Side-chain swaps in a minibinder against a bacterial glutathione peroxidase

A cysteine on a surface loop marks this site, with a tryptophan and a glutamine nearby. The target is a glutathione peroxidase from Pseudomonadota, a member of an enzyme family that reduces peroxides. All structures and binding outcomes here are computed, and none has been measured.

Target sequence: MNAWIPAALALLLAAPATRAEAPLLEHDYRRLASEEVVNLAETYGGDVLLIVNTASKCGFTPQYEGLEALHAAYAAQGFAVLGFPSNDFRGQEPGSEEEIRDFCTLTYGVQFPMFEKVVVTGEAATPLYRELSAAAGEAPGWNFHKYLVGRDGRLIASFGSRTKPDDAELVAAIEAALAAPRPPR

Starting binder sequence: MTEAERLLRAAEERLRAMMETVEALFKRFKASGSGREKDRLRDAIRAVMRAMEPTDDFAMDEELQ

Folding the sequences together gives this model.
Amino acid sequence: MNAWIPAALALLLAAPATRAEAPLLEHDYRRLASEEVVNLAETYGGDVLLIVNTASKCGFTPQYEGLEALHAAYAAQGFAVLGFPSNDFRGQEPGSEEEIRDFCTLTYGVQFPMFEKVVVTGEAATPLYRELSAAAGEAPGWNFHKYLVGRDGRLIASFGSRTKPDDAELVAAIEAALAAPRPPR
Amino acid sequence: MTEAERLLRAAEERLRAMMETVEALFKRFKASGSGREKDRLRDAIRAVMRAMEPTDDFAMDEELQ
């Protein structure tokens, strides 16, 4: 019996796969010490992201090493750490972008994506951080605050600055997020 | 001046002094042509940064109040 599939059923199967709808990620940022402008949704859509505000002159800078380790360990599964330098907390990131890049790469071996210096708190906060703060119900409290964003571009969790990159709860949240299938194209 | 304000000011002065040390070490690190000296200076910088964490914790707690 030759069953012919009606055109209406084919249209349902042809419905465009929702690209990771990522209002959090629909923003352009320039890479640190570079002219390259990155649209986060286009570049990182479908990845699990740990978004971290950073500062070179902070007692938490040793966390750069653990953040690099997370990035390297999970990159093949569609994970990235995204670093955003900020001078918001006690002026602990006063340097040029070249100075910031030199410090984190040469001192801690950072190779994960770093971006232009941004404001992360208050009314002047960059759009990404205003939206992360709203979704989480909290703004960054200090340097090295961490937001976990799932493959669908939605906030999963917010971790304070004292949560180290090897923290068991943080690592478990990353692994749980990575278990989700990547969205189609 | 309150006791809390005095303690915060002392913590900020200590942090500033430690960061001046880090900056001096990092300048020497970048200027060095010796790989062994660079490694020693990197280790020194990382050690000072680790020692700053308690001072930064205090400033963080005050900021969150």

The 65-residue binder meets the target with two helices. The first lies against the target's Lys57, Arg90 and the helix carrying Phe103, while the second runs past the target's Cys58 loop toward Trp142 and Arg162. Each candidate is made from the best design so far and compared with it.

Asp56Val, in the binder's second helix, is predicted to diminish binding sharply. The aspartate rests against the target's Gly59 and hydrogen bonds to its Gln92 and Trp142. A valine side chain cannot make those bonds, a likely reason for the loss, though the candidate has no reliable pose to inspect. Asp56 stays.

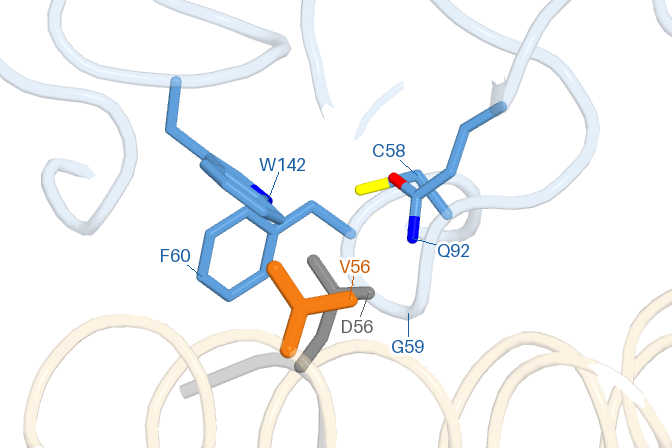
Asp56Val laid onto the earlier design's pose, with the old side chain gray, the new one orange and target residues, including Gly59, Gln92 and Trp142, blue. These views use one predicted model apiece and draw its polar contacts as dashes; the description keeps to bonds found in a majority of the models.

Leu8Asp with Met60Tyr leaves predicted binding about the same. On the first helix, Leu8 only grazes the target's Arg90, and aspartate finds no lasting partner. On the second, Met60 lies against the target's Phe60, Trp142, Ser161 and Arg162, whereas tyrosine just brushes Trp142 and Arg162. The contacts do not explain why this costs so little, and neither swap is kept.

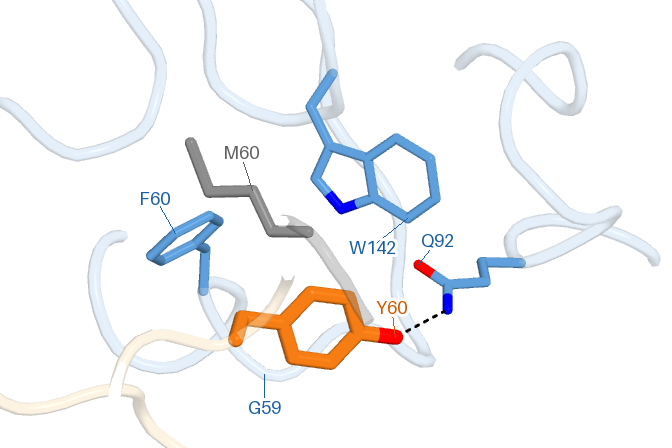
Met60Tyr near the target's Phe60 and Trp142, with the old binder laid onto the new pose.

With Phe26Met, the candidate is predicted to bind more weakly. This first-helix ring sits against the target's Asp102 and Phe103. The methionine version cannot be placed with confidence, but a flexible chain is plausibly a poor substitute for a flat ring beside another aromatic. Phe26 remains.

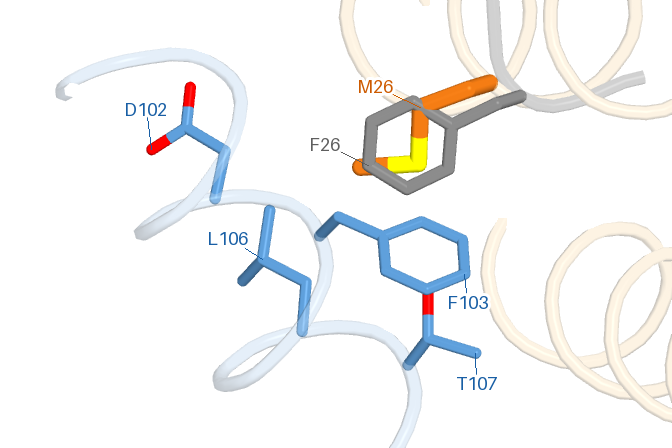
Phe26Met beside the target's Asp102, Phe103, Leu106 and Thr107.

Arg46Lys and Asp57Ile, both on the second helix, are together predicted to boost binding greatly. Lysine preserves the salt bridge to the target's Glu65 and the contact with Tyr108, and also reaches Thr107. Isoleucine stays against the target's Phe60 but gives up a salt bridge and a backbone hydrogen bond to Arg162. A nonpolar neighbour may suit that ring better, although the credit cannot be divided between the swaps. Both are carried forward.

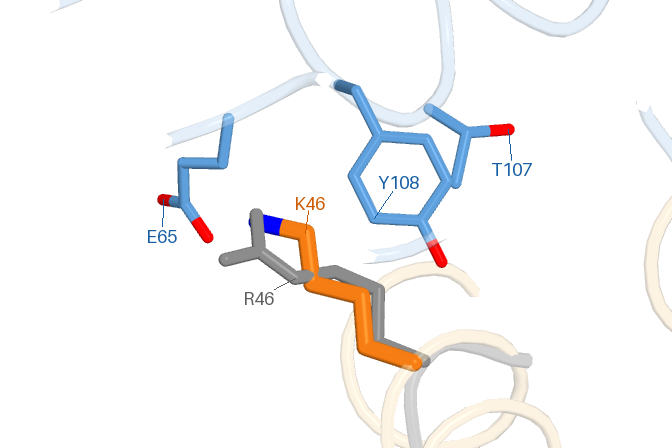
Arg46Lys with the target's Glu65, Thr107 and Tyr108.

For Met19Leu with Ile57Asp, the predicted effect is strongly negative. Beforehand, Met19 on the first helix leans on the target's Lys57, and Ile57 on its Phe60; afterward, no dependable pose emerges. Returning a charge to position 57 may be responsible, but so may the branched leucine. Both are dropped.

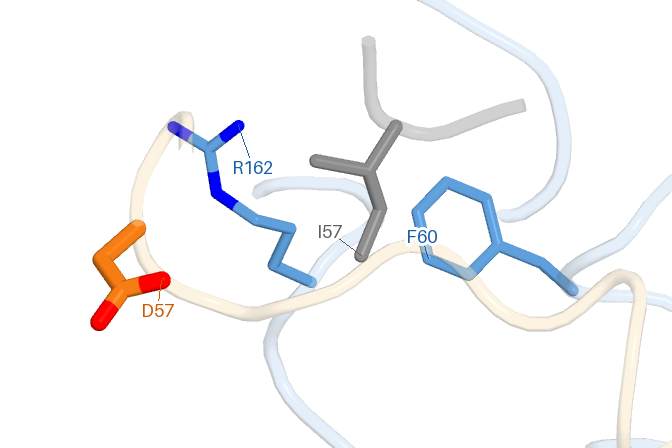
Ile57Asp laid onto the earlier design's pose, near the target's Phe60 and Arg162.

Asp56Met gives a candidate predicted to bind far more weakly. Methionine fits against the target's Cys58, Gly59 and Trp142, but the hydrogen bonds to Gln92 and Trp142 vanish, and the binder's Met52 and Glu53 lose some contact with the cysteine loop. Taken with valine, this suggests that nonpolar packing cannot replace the polar bonds of Asp56, which is retained.

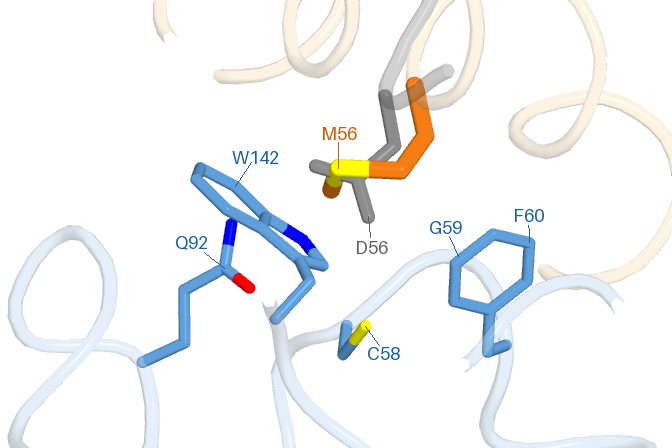
Asp56Met among the target's Cys58, Gly59, Gln92 and Trp142.

Val22Tyr is predicted to diminish binding severely. The first-helix valine touches the target's Phe103, and tyrosine reaches both that ring and Lys57. Some contacts appear elsewhere, but the binder's Phe26 parts from the target's Leu106, and the binder's Ile45 from Phe103. The large ring probably crowds its neighbours, and valine stays.

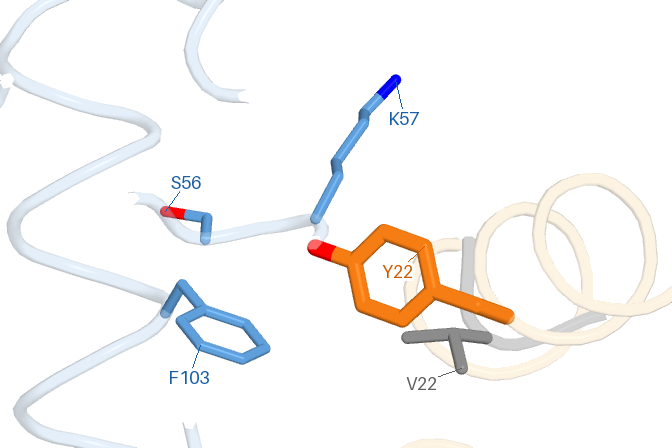
Val22Tyr beside the target's Ser56, Lys57 and Phe103.

Glu63Ala makes little difference to predicted binding. Near the binder's C-terminus, the glutamate pairs with the target's Arg90 and touches Trp142, while alanine holds neither. The binder's Ile57 picks up both residues, which may compensate. The swap is not adopted.

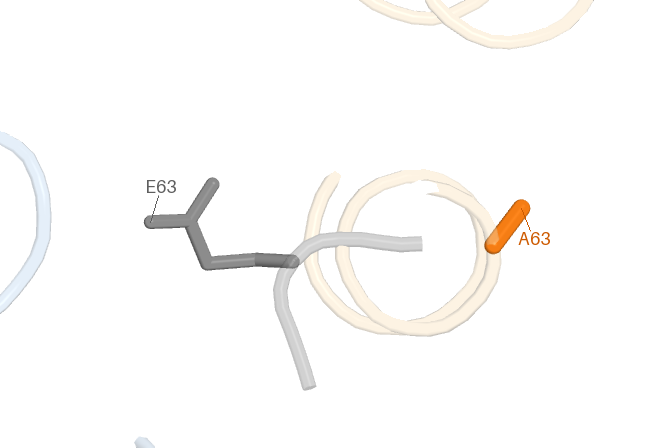
Glu63Ala with the old binder laid onto the new pose and no target residue near enough to draw.

Combining Lys30Arg with Glu53Asp has a large negative predicted effect. Lys30 on the first helix forms a salt bridge with the target's Asp102, and Glu53 on the second lies over its Gly59 and Phe60. Both swaps preserve charge, so reach or shape may matter, but the new pose is too uncertain to tell. Neither is retained.

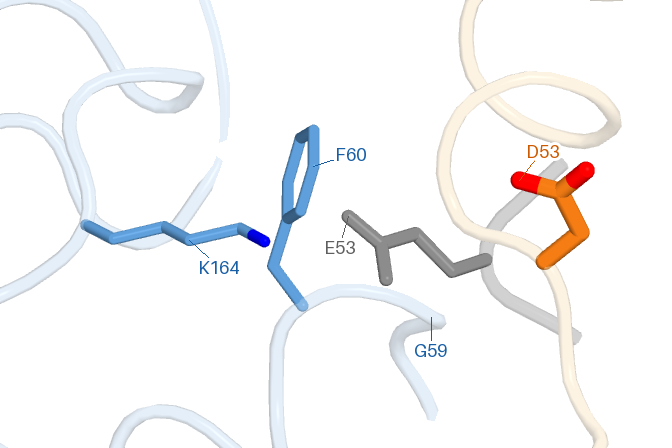
Glu53Asp near the target's Gly59, Phe60 and Lys164.

The candidate with Arg50Gly and Glu53Lys is predicted to bind more weakly. Binder position 50 only skims the target's Pro62 either way, while lysine at 53 loses the glutamate's hold on the target's Gly59 and Phe60. That loss could account for the result, as could glycine loosening the second helix. The pair is set aside.

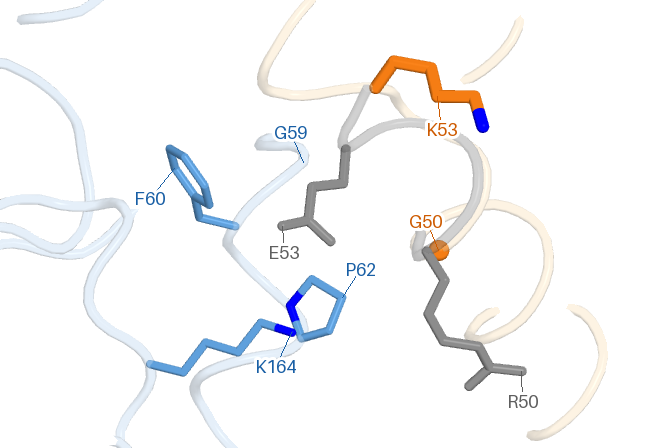
Glu53Lys and Arg50Gly with the target's Gly59, Phe60, Pro62 and Lys164.

Met49Asn, midway along the second helix, is predicted to boost binding greatly. Methionine simply rests on the target's Thr61 and Pro62. Asparagine keeps those contacts and adds hydrogen bonds to the target's Tyr108 and to the backbone of Ser56 and Cys58. Its amide can both donate and accept, which probably suits the loop's exposed polar groups. This becomes the best design so far.

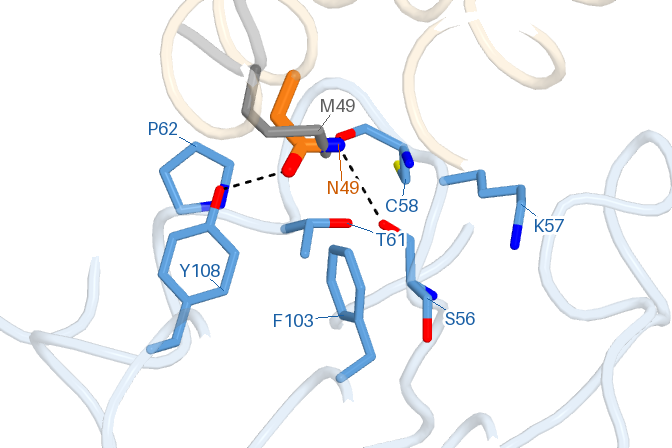
Met49Asn among the target's Ser56, Cys58, Thr61, Pro62 and Tyr108.

With Ala59Ile, the binder is predicted to bind more tightly. Both side chains touch the target's Trp142 from late in the second helix, but isoleucine presumably covers more of the indole ring. The binder's Leu15 also comes against the target's Arg90. Ile59 is carried forward.

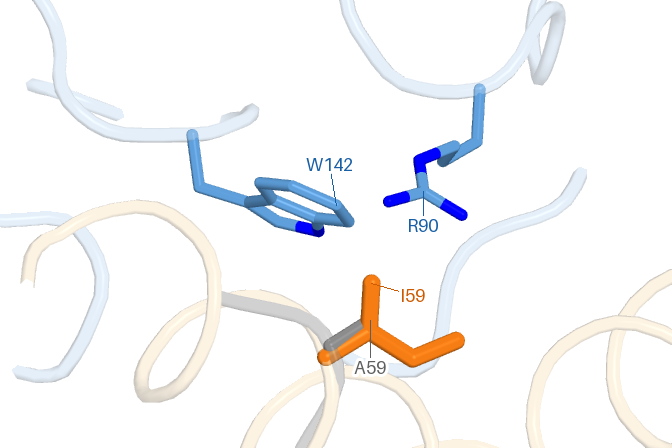
Ala59Ile beside the target's Arg90 and Trp142.

Met19Asp together with Ile45Leu is predicted to diminish binding steeply. Aspartate trades methionine's packing against the target's Lys57 and Gln92 for a salt bridge to Arg90. On the second helix, leucine keeps the target's Thr107 but loses Phe103. Lost packing seems to outweigh new charge pairing, though neither swap is isolated. Both are discarded.

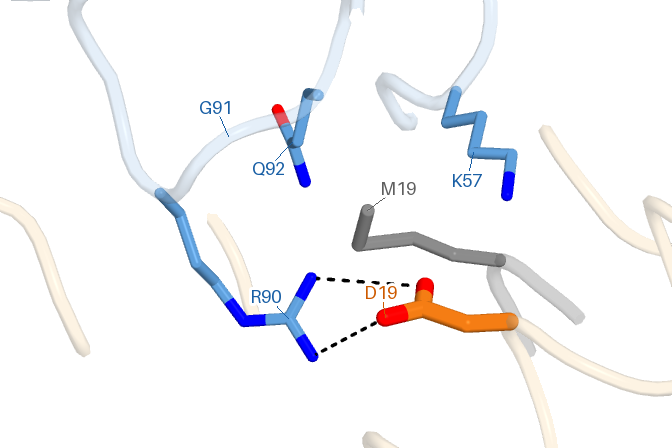
Met19Asp with the target's Lys57, Arg90, Gly91 and Gln92.

For Asp61Tyr, the predicted effect is roughly neutral. The aspartate, near the end of the second helix, forms a salt bridge with the target's Arg162, and tyrosine makes no stable contact. That bridge apparently contributes little, and the design stays as it is.

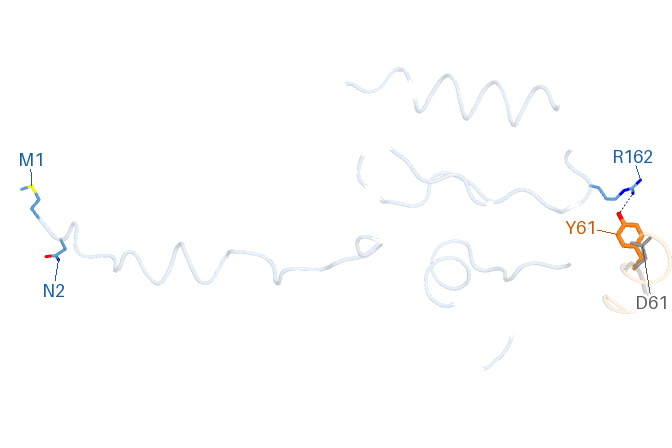
Asp61Tyr with the target's Met1, Asn2 and Arg162.

Glu63Leu leaves predicted binding essentially unchanged. Leucine exchanges the salt bridge to the target's Arg90 for contact with Trp142, and the binder's Leu64 meets the target's Gly141. Since alanine is also tolerated, this position looks permissive. Glu63 remains.

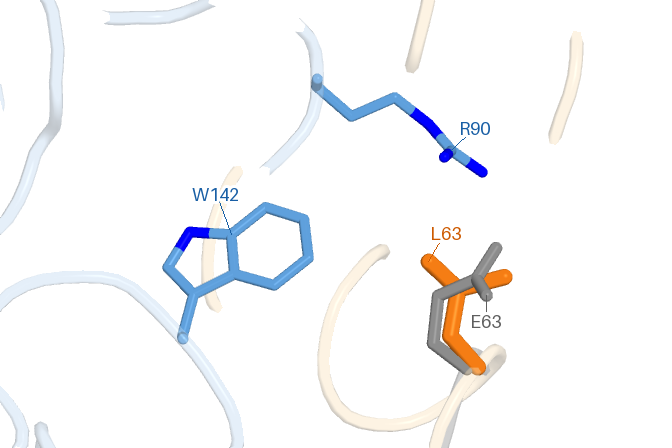
Glu63Leu near the target's Arg90 and Trp142.

The Met19Tyr candidate is predicted to bind more weakly. Tyrosine keeps methionine's contacts with the target's Lys57 and Gln92 and adds hydrogen bonds to Gln92 and the Arg90 backbone. However, the binder's Leu15 and Met60 lose the target's Arg90 and Arg162, respectively. The rigid ring may shift the binder at a cost the new bonds do not repay, and Met19 stays.

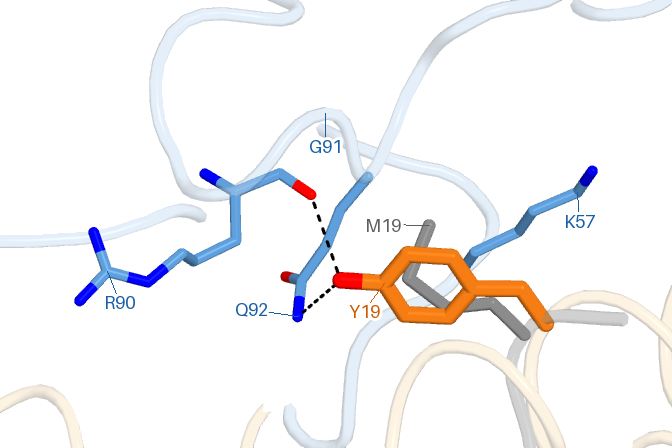
Met19Tyr beside the target's Lys57, Arg90, Gly91 and Gln92.

Val22Ile with Asn49His is predicted to bind about as tightly as the best design so far. Isoleucine touches the target's Lys57 and Phe103, as valine does. Histidine keeps the hydrogen bonds to the target's Ser56 backbone and Tyr108, loses the one to Cys58, and adds packing against Phe103 and Tyr108. Gains and losses may cancel, and the pair is not taken up.

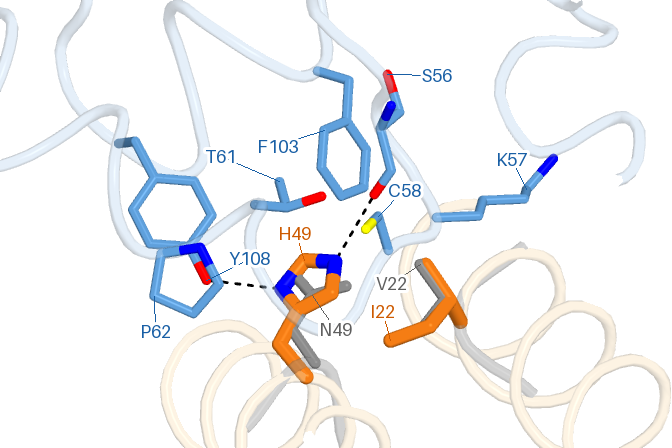
Asn49His and Val22Ile with the target's Ser56, Lys57, Cys58, Phe103 and Tyr108.

The best design overall carries Arg46Lys, Met49Asn, Asp57Ile and Ala59Ile. It is predicted to bind far more tightly than the starting design, and its interface is modelled with confidence.

Final binder sequence: MTEAERLLRAAEERLRAMMETVEALFKRFKASGSGREKDRLRDAIKAVNRAMEPTDIFIMDEELQ

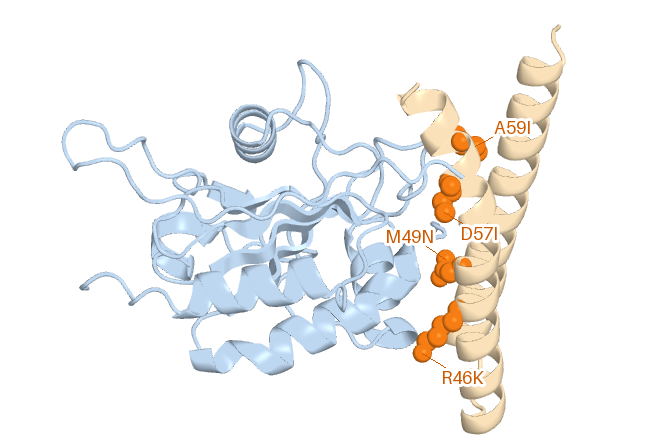
The whole final complex, with the target pale blue, the binder pale orange and the side chains that differ from the start as orange spheres.

The predictions favor a binder that offers compact polar side chains to the cysteine loop and its surroundings. Binder Asp56 bonds to the target's Gly59 backbone, Gln92 and Trp142, and binder Asn49 to the loop backbone and Tyr108, with histidine tolerated at 49 alongside Ile22. Around this polar centre they favor well-fitted nonpolar groups: phenylalanine at 26 and a small branched residue at 22 against the target's Phe103, methionine at 19 against its Lys57, and isoleucine at 59 against its Trp142. Support for the binder's Lys30, Ile45, Lys46, Glu53 and Ile57 is less direct, since each changes only in a pair.

The predictions argue against nonpolar side chains at binder position 56, methionine at 26 or 49, and a bulky tyrosine at 19 or 22, even when it adds contacts. The salt bridges from positions 61 and 63 each appear dispensable, leaving the binder's tail the most room to vary.